User: What surface does this minibinder cover on its target, a GyrI-like domain-containing protein from Streptosporangiaceae?

Target: MITVEYRQAMVMDLDGAKGVPEWAEDLWELSDRANVTNWFIATANVGIITSEADEWHRIEVTLELWDGEPPADDVLWARGETVELYSSSGKLHMVGPFGNSSGKLIDLREQARNWLVRANVRPGPGARYSDEQPPEGLETYRLQFWPALP

Starting binder: GIRLLLLEYEKSDREAIDYVKKYFDEEGIPLEVEIEEEGDSLRVRIRIDEENLELLMKQMQRFIFNPPR

A model of the two together, with the target as the first chain:
């Protein structure tokens, strides 16, 4: 589970900037665009989720690897956005807005290739508030990765 | 007001955090950072004025994503 602050959370390849090609958009430019474009956008090695529920809360994100486009489930997952993401190492994790790590990793099992990534969001099971932690249960996310065609 | 952040990082992020501390020191912006190693991770306590939270976010992202050599 990862904390969203300033409405953003990221999925990030472990190579960071070291693995990006010259065409890759700078992280600062991507982050600035994320505030005004779409709730899920990406460039090489990084994707940014912009949460609409709250500025500061914990979200649960499920990362899935598929061999081809997964079936859409429009009934359960009412909101979806598909982007292309280049991944240099094929190993990614969720990162909070202060660079803080979830410790969980997805291994895409291929290096240096483009992926299609579908992010879905749905309402969570219900807000749980605490004096000691950010609220939970406002949103649930799913990211589905499959190979992009050449 | 002062915000207290309790964050977790990979041990390999130590250098990036040190660069962020240096950046804030050079800019003359107050930042208190306490780092405690816990197994394979770092527990980091940060005290910073709320007005500087966005800058902290950007510098942390910068140095973790693209650490200087």
């Amino acid at each position: 589970m990862i904390t969203v602050e300033y409405r953003q959370a990221m999925v990030m390849d472990l190579d960071g900037a070291k693995g990006v090609p010259e065409w890759a958009e700078d992280l600062w430019e991507l982050s600035d665009r994320a505030n005004v474009t779409n709730w899920f956008i990406a460039t090489a090695n990084v994707g940014i989720i912009t949460s609409e529920a709250d500025e500061w809360h914990r979200i649960e994100v499920t990362l899935e690897l598929w061999d081809g486009e997964p079936p859409a489930d429009d009934v359960l997952w009412a909101r979806g956005e598909t982007v292309e993401l280049y991944s240099s190492s094929g190993k990614l994790h969720m990162v909070g807005p202060f660079g803080n790590s979830s410790g969980k990793l997805i291994d895409l099992r291929e290096q240096a290739r483009n992926w299609l990534v579908r992010a879905n969001v749905r309402p969570g099971p219900g807000a749980r508030y605490s004096d000691e932690q950010p609220p939970e249960g406002l949103e649930t996310y799913r990211l589905q990765f499959w190979p992009a065609l050449p | 007001g002062i915000r207290l952040l309790l964050l977790e990082y990979e041990k390999s992020d130590r250098e990036a955090i040190d660069y962020v501390k240096k950046y804030f020191d050079e800019e003359g912006i107050p930042l208190e950072v306490e780092i405690e190693e816990e197994g394979d991770s770092l527990r980091v306590r940060i005290r910073i004025d709320e007005e500087n939270l966005e800058l902290l976010m950007k510098q942390m992202q910068r140095f973790i994503f693209n650490p200087p050599r």

Advisor: It covers the target's loop from G96 to S101 and a neighboring patch including M12, A17 and W28, mainly using its first strand and second helix. All structures and outcomes here come from computational prediction, with nothing measured in an assay.

User: What does Y9T+E10L+L53W do to the binder?

Advisor: It is expected to hurt. Originally, strand residues Y9 and E10 hydrogen-bond to the target's F98 backbone and S101, while helix residue L53 touches F98. The mutant cannot be placed reliably, though losing those polar groups may matter.

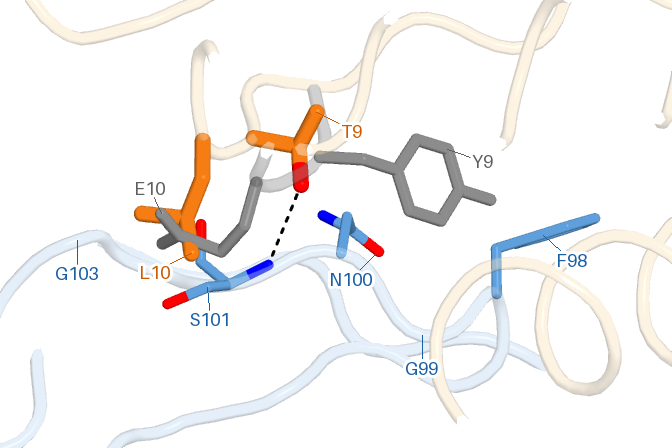
Y9T and E10L near target F98 to S101, with old side chains gray, new ones orange and target residues blue. Dashes in these pictures mark polar contacts in a single prediction; the text goes by what most predictions agree on, which may be fewer bonds.

User: And L5M+E50D+E54N?

Advisor: Predicted binding is about unchanged. Methionine keeps strand position 5 against target F98, suggesting either greasy side chain fits. D50 and N54 only graze target Y6.

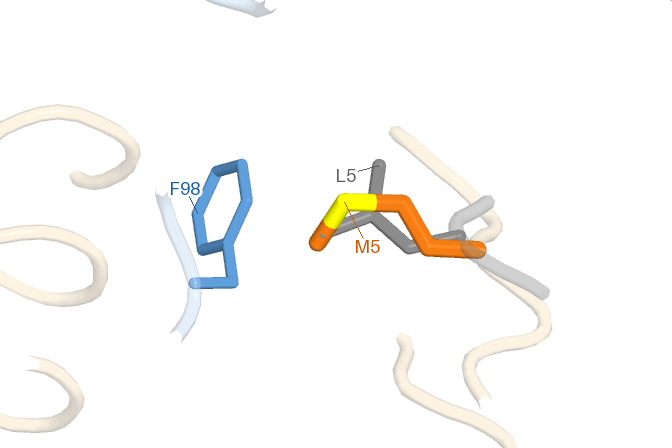
L5M beside target F98.

User: What about L5I+Y9F+L53V?

Advisor: This mutant is expected to be a weaker binder. All the original residues touch target F98, and phenylalanine lacks Y9's hydroxyl. With no dependable placement, the cause stays uncertain.

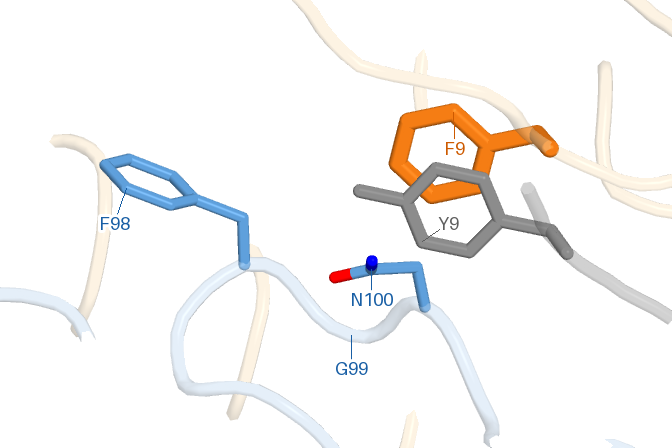
Y9F beside target F98, G99 and N100.

User: L53M+I64N+R69N?

Advisor: Weaker binding is expected. I64, on the second helix, originally rests against target G99, where polar asparagine may fit poorly. L53's contact with target F98 and R69's glancing one with K18 could also change, but the mutant's position is uncertain.

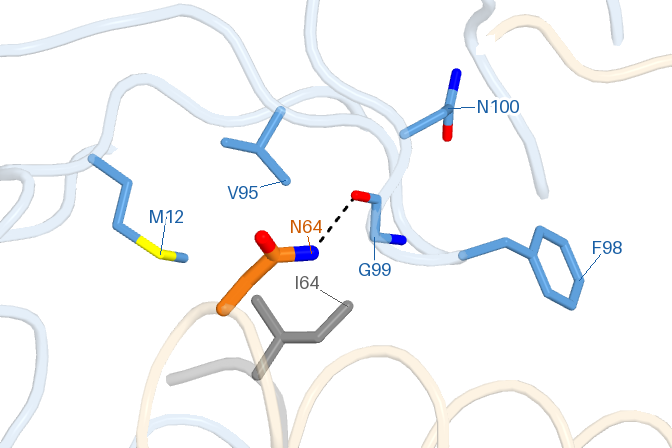
I64N near target M12, V95 and G99.

User: How does M57K+Q61M+F65Y fare?

Advisor: It is expected to help and becomes the baseline. On the second helix, M61 trades glutamine's hydrogen bond to the target's P97 backbone for contact with W28, V95 and P97, a greasy patch that plausibly suits methionine. Y65 keeps the backbone bond to target A17, and K57 keeps methionine's neighbors. Binder P67 also gains a backbone bond to target K18.

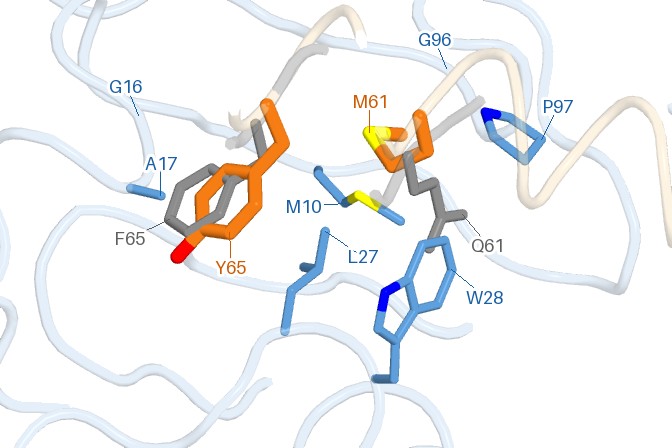
F65Y and Q61M among target M10, A17, W28 and P97.

User: From there, R3M+R62L?

Advisor: That is expected to hurt. Methionine removes the salt bridge from strand residue R3 to target E5, a possible cause. Position 62 only skims target W28 either way.

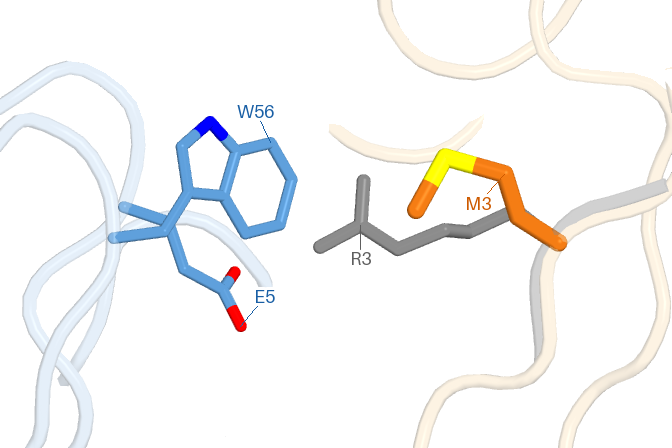
R3M near target E5 and W56.

User: And E10P+I48V+Q59A?

Advisor: Little change is expected, so the baseline stays. E10's hydrogen bond to target H93 gives way to proline lying against S101, so that bond seems dispensable. Positions 48 and 59 make no lasting target contact.

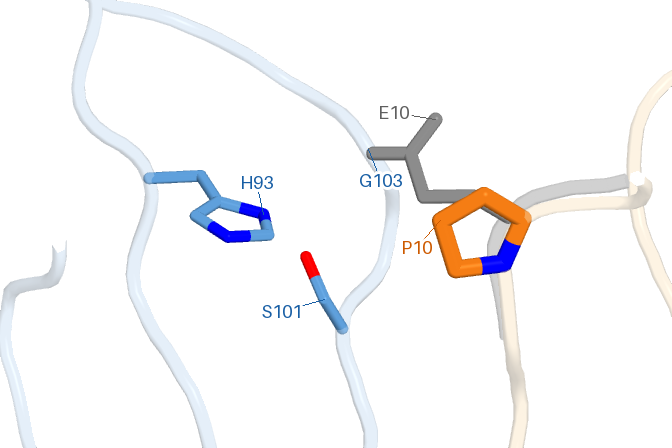
E10P near target H93, S101 and G103.

User: What about N66G+P68Y, in the tail?

Advisor: This mutant is expected to be a stronger binder and is carried forward. Where proline made no lasting contact, Y68 lies against target A17, D26, L27 and W28 and hydrogen-bonds to A17's backbone. G66 gives up a bond to target K18, but its flexibility may let the tail settle. Binder Y65 also gains a hydrogen bond to target H93.

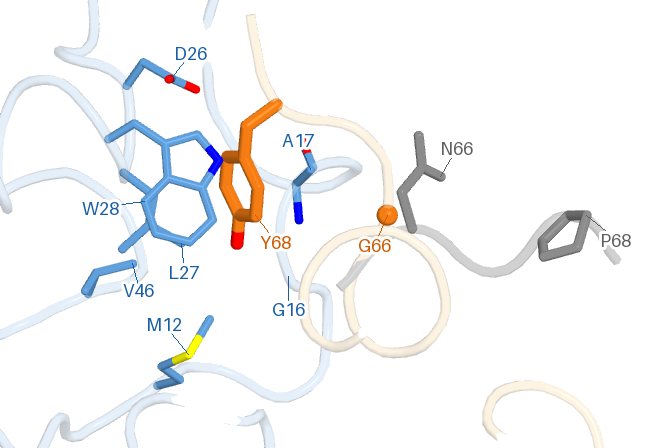
P68Y and N66G near target A17, D26, L27 and W28, with the old binder laid onto the new pose.

User: What happens with M61Q+Y65F?

Advisor: Restoring these starting residues is expected to hurt badly. Q61 exchanges methionine's hydrophobic contacts for a bond to the target's P97 backbone. F65 loses the bonds to target H93 and A17, and binder Y68 loosens too. The pair matters here, though their shares cannot be separated.

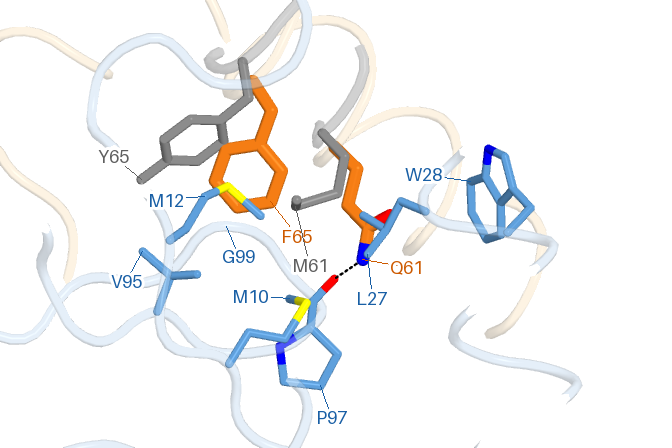
Y65F and M61Q among target M12, W28, V95 and P97.

User: E54D+K57F+P67G?

Advisor: A much weaker binder is expected. D54 gains a backbone bond to target Y6, F57 additionally reaches Y6, M10 and S31, and G67 remains peripheral. However, binder Y65 loses target H93, V95 and G99, so the bulky ring may displace the helix.

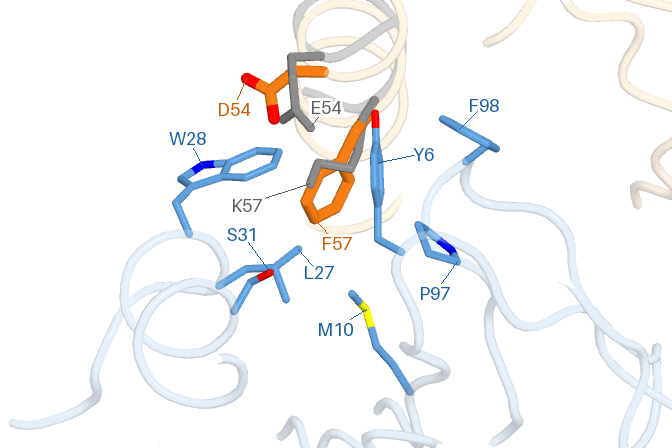
K57F and E54D near target Y6, W28 and F98.

User: How about E8M+Y9L+Y68F?

Advisor: These mutations are expected to hurt greatly. In the baseline, E8 pairs backbones with target S101, while Y9 and Y68 bond to the target's F98 and A17 backbones. Losing the tyrosine hydroxyls could matter, but no trustworthy arrangement emerges.

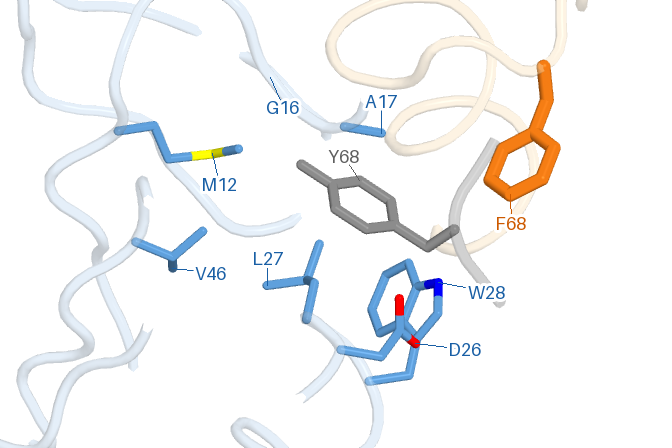
Y68F near target A17, D26 and L27, with the mutant laid onto the earlier design's pose.

User: And Y9F+E10Y+G66N?

Advisor: Binding is expected to be far weaker. Y10 hydrogen-bonds to target H93 and S101, but F9 loses tyrosine's bond and contact with F98. With N66 in the tail, binder Y68 also loses target A17 and L27. Either loss could outweigh the new contacts.

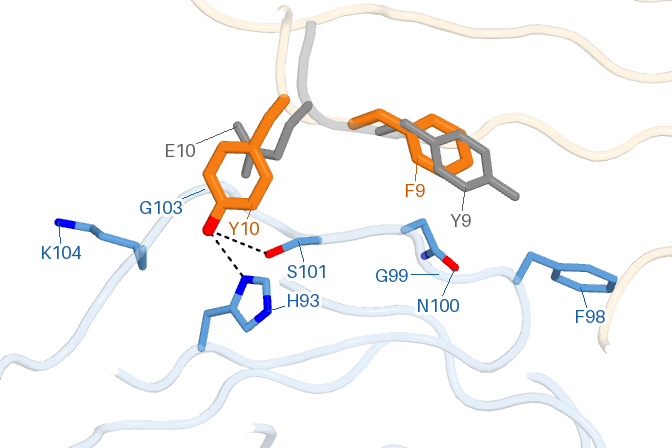
E10Y and Y9F near target H93, F98 and S101.

User: What does Y19A+Y23F+K57M do?

Advisor: It is expected to help, giving a new baseline. M57 keeps lysine's contacts with target P97 and F98 and swaps W28 for Y6, while binder M61 regains target P97. An uncharged chain may suit these rings, but the first-helix mutations, though away from the target, could contribute.

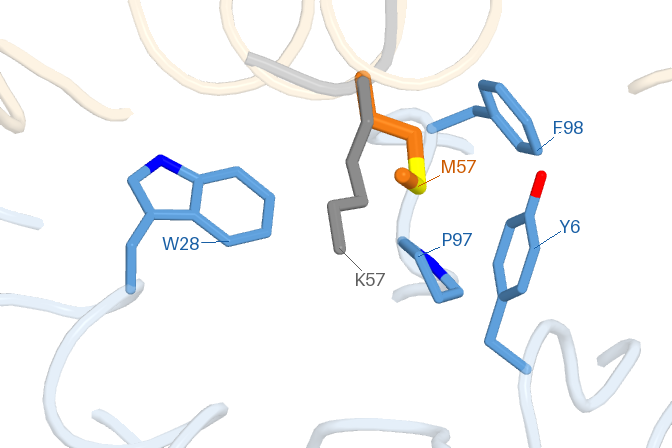
K57M among target Y6, W28, P97 and F98.

User: L53F+Y65M?

Advisor: This pair is expected to hurt considerably. F53 leaves target F98 for Y6, and M65 loses tyrosine's hydrogen bonds to A17 and H93. The binder's strand also loses its bonds to target S101, suggesting the disturbance spreads.

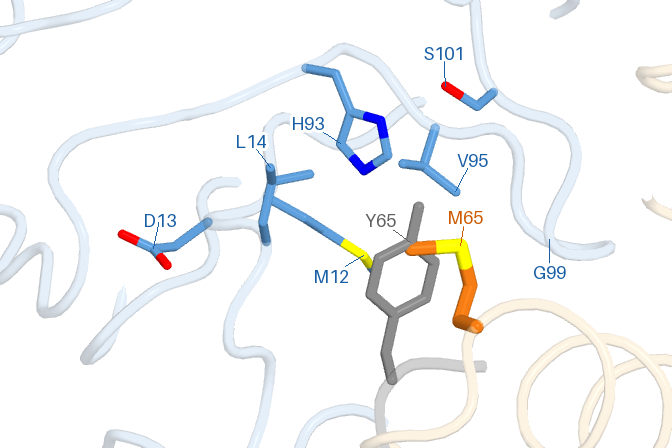
Y65M near target M12, H93, V95 and G99.

User: Y9K+M61L+G66Y?

Advisor: The mutant is expected to be a far weaker binder. It replaces Y9's bond to target F98, M61's broad hydrophobic contact and the tail's flexible glycine. Its placement is too uncertain to show which matters.

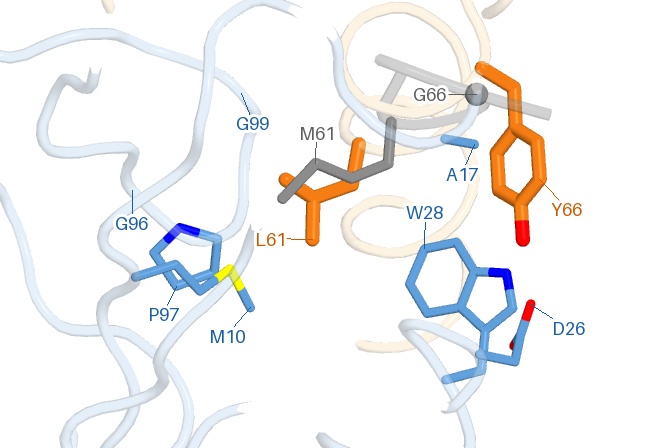
M61L and G66Y near target A17, W28 and P97.

User: What about K21M+Y68P?

Advisor: A large loss of binding is expected. Proline gives up tyrosine's contacts with target M12, A17, D26 and L27, and binder R69 lets go of D26. Position 21, on the first helix, stays clear of the target, so the tail is the likelier cause.

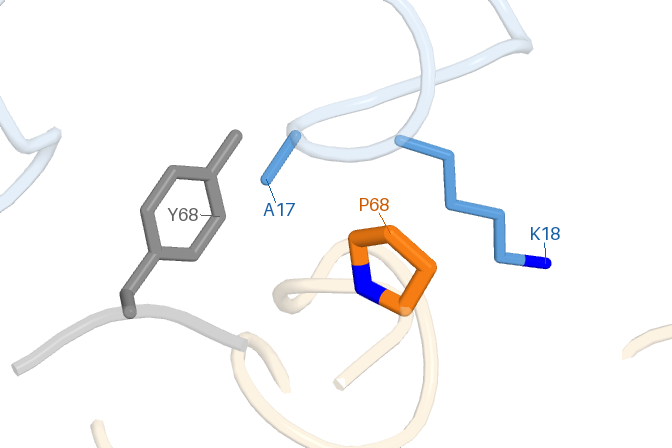
Y68P near target A17 and K18, with the old binder laid onto the new pose.

User: And L6V+L53G+I64E?

Advisor: It is expected to hurt severely. G53 hardly reaches target F98, charged E64 leaves G99, and V6 loses a faint contact with Q133. The binder shifts and its backbone pairing with target S101 breaks, perhaps because the helix has lost hydrophobic support.

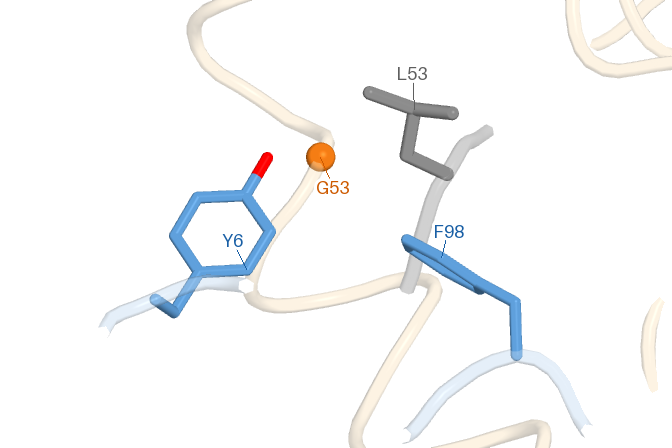
L53G near target Y6 and F98.

User: L5F+Y65I+Y68F?

Advisor: Much weaker binding is expected. F5 adds contact with target W56, but I65 loses the bonds to A17 and H93, and F68 loses its A17 bond and D26 contact. Hydrophobic bulk alone seems a poor substitute for these tyrosines.

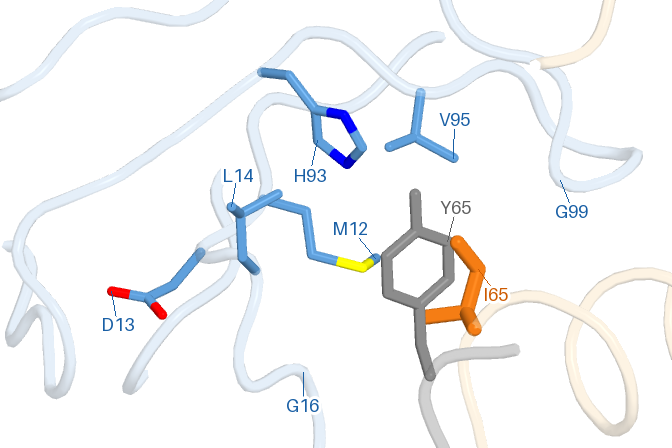
Y65I near target M12, H93, V95 and G99.

User: Which design is best overall, and what does this target want?

Advisor: The best carries Y19A+Y23F+Q61M+F65Y+N66G+P68Y, with M57 restored. It is expected to be a far stronger binder than the start, and its interface is confidently predicted.

Final binder: GIRLLLLEYEKSDREAIDAVKKFFDEEGIPLEVEIEEEGDSLRVRIRIDEENLELLMKQMMRFIYGPYR

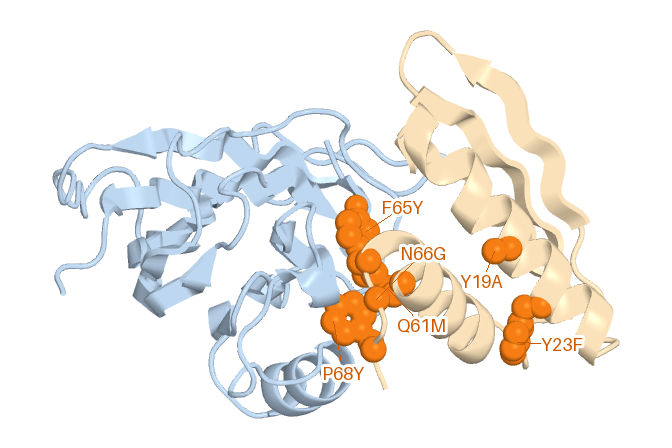
The whole final complex, with the target pale blue, the binder pale orange and side chains that differ from the start as orange spheres.

The predictions favor surrounding target F98 with aliphatic side chains: binder L5, L7, L53, L56, M57 and M60. Along the same target loop, they favor binder E8's backbone pairing with S101, Y9 bonding to the F98 backbone, and I64 against G99.

On the neighboring patch, they favor flexible, hydrophobic M61 between target M12, W28 and V95, Y65 bonding to target A17 and H93, and Y68, alongside G66, holding the tail against target A17, D26 and L27.

They disfavor mutants that replace those tyrosines or L53, put an aromatic ring at 57, or make 61 or 64 polar. Because the mutations come in groups, these single-position preferences remain inferences.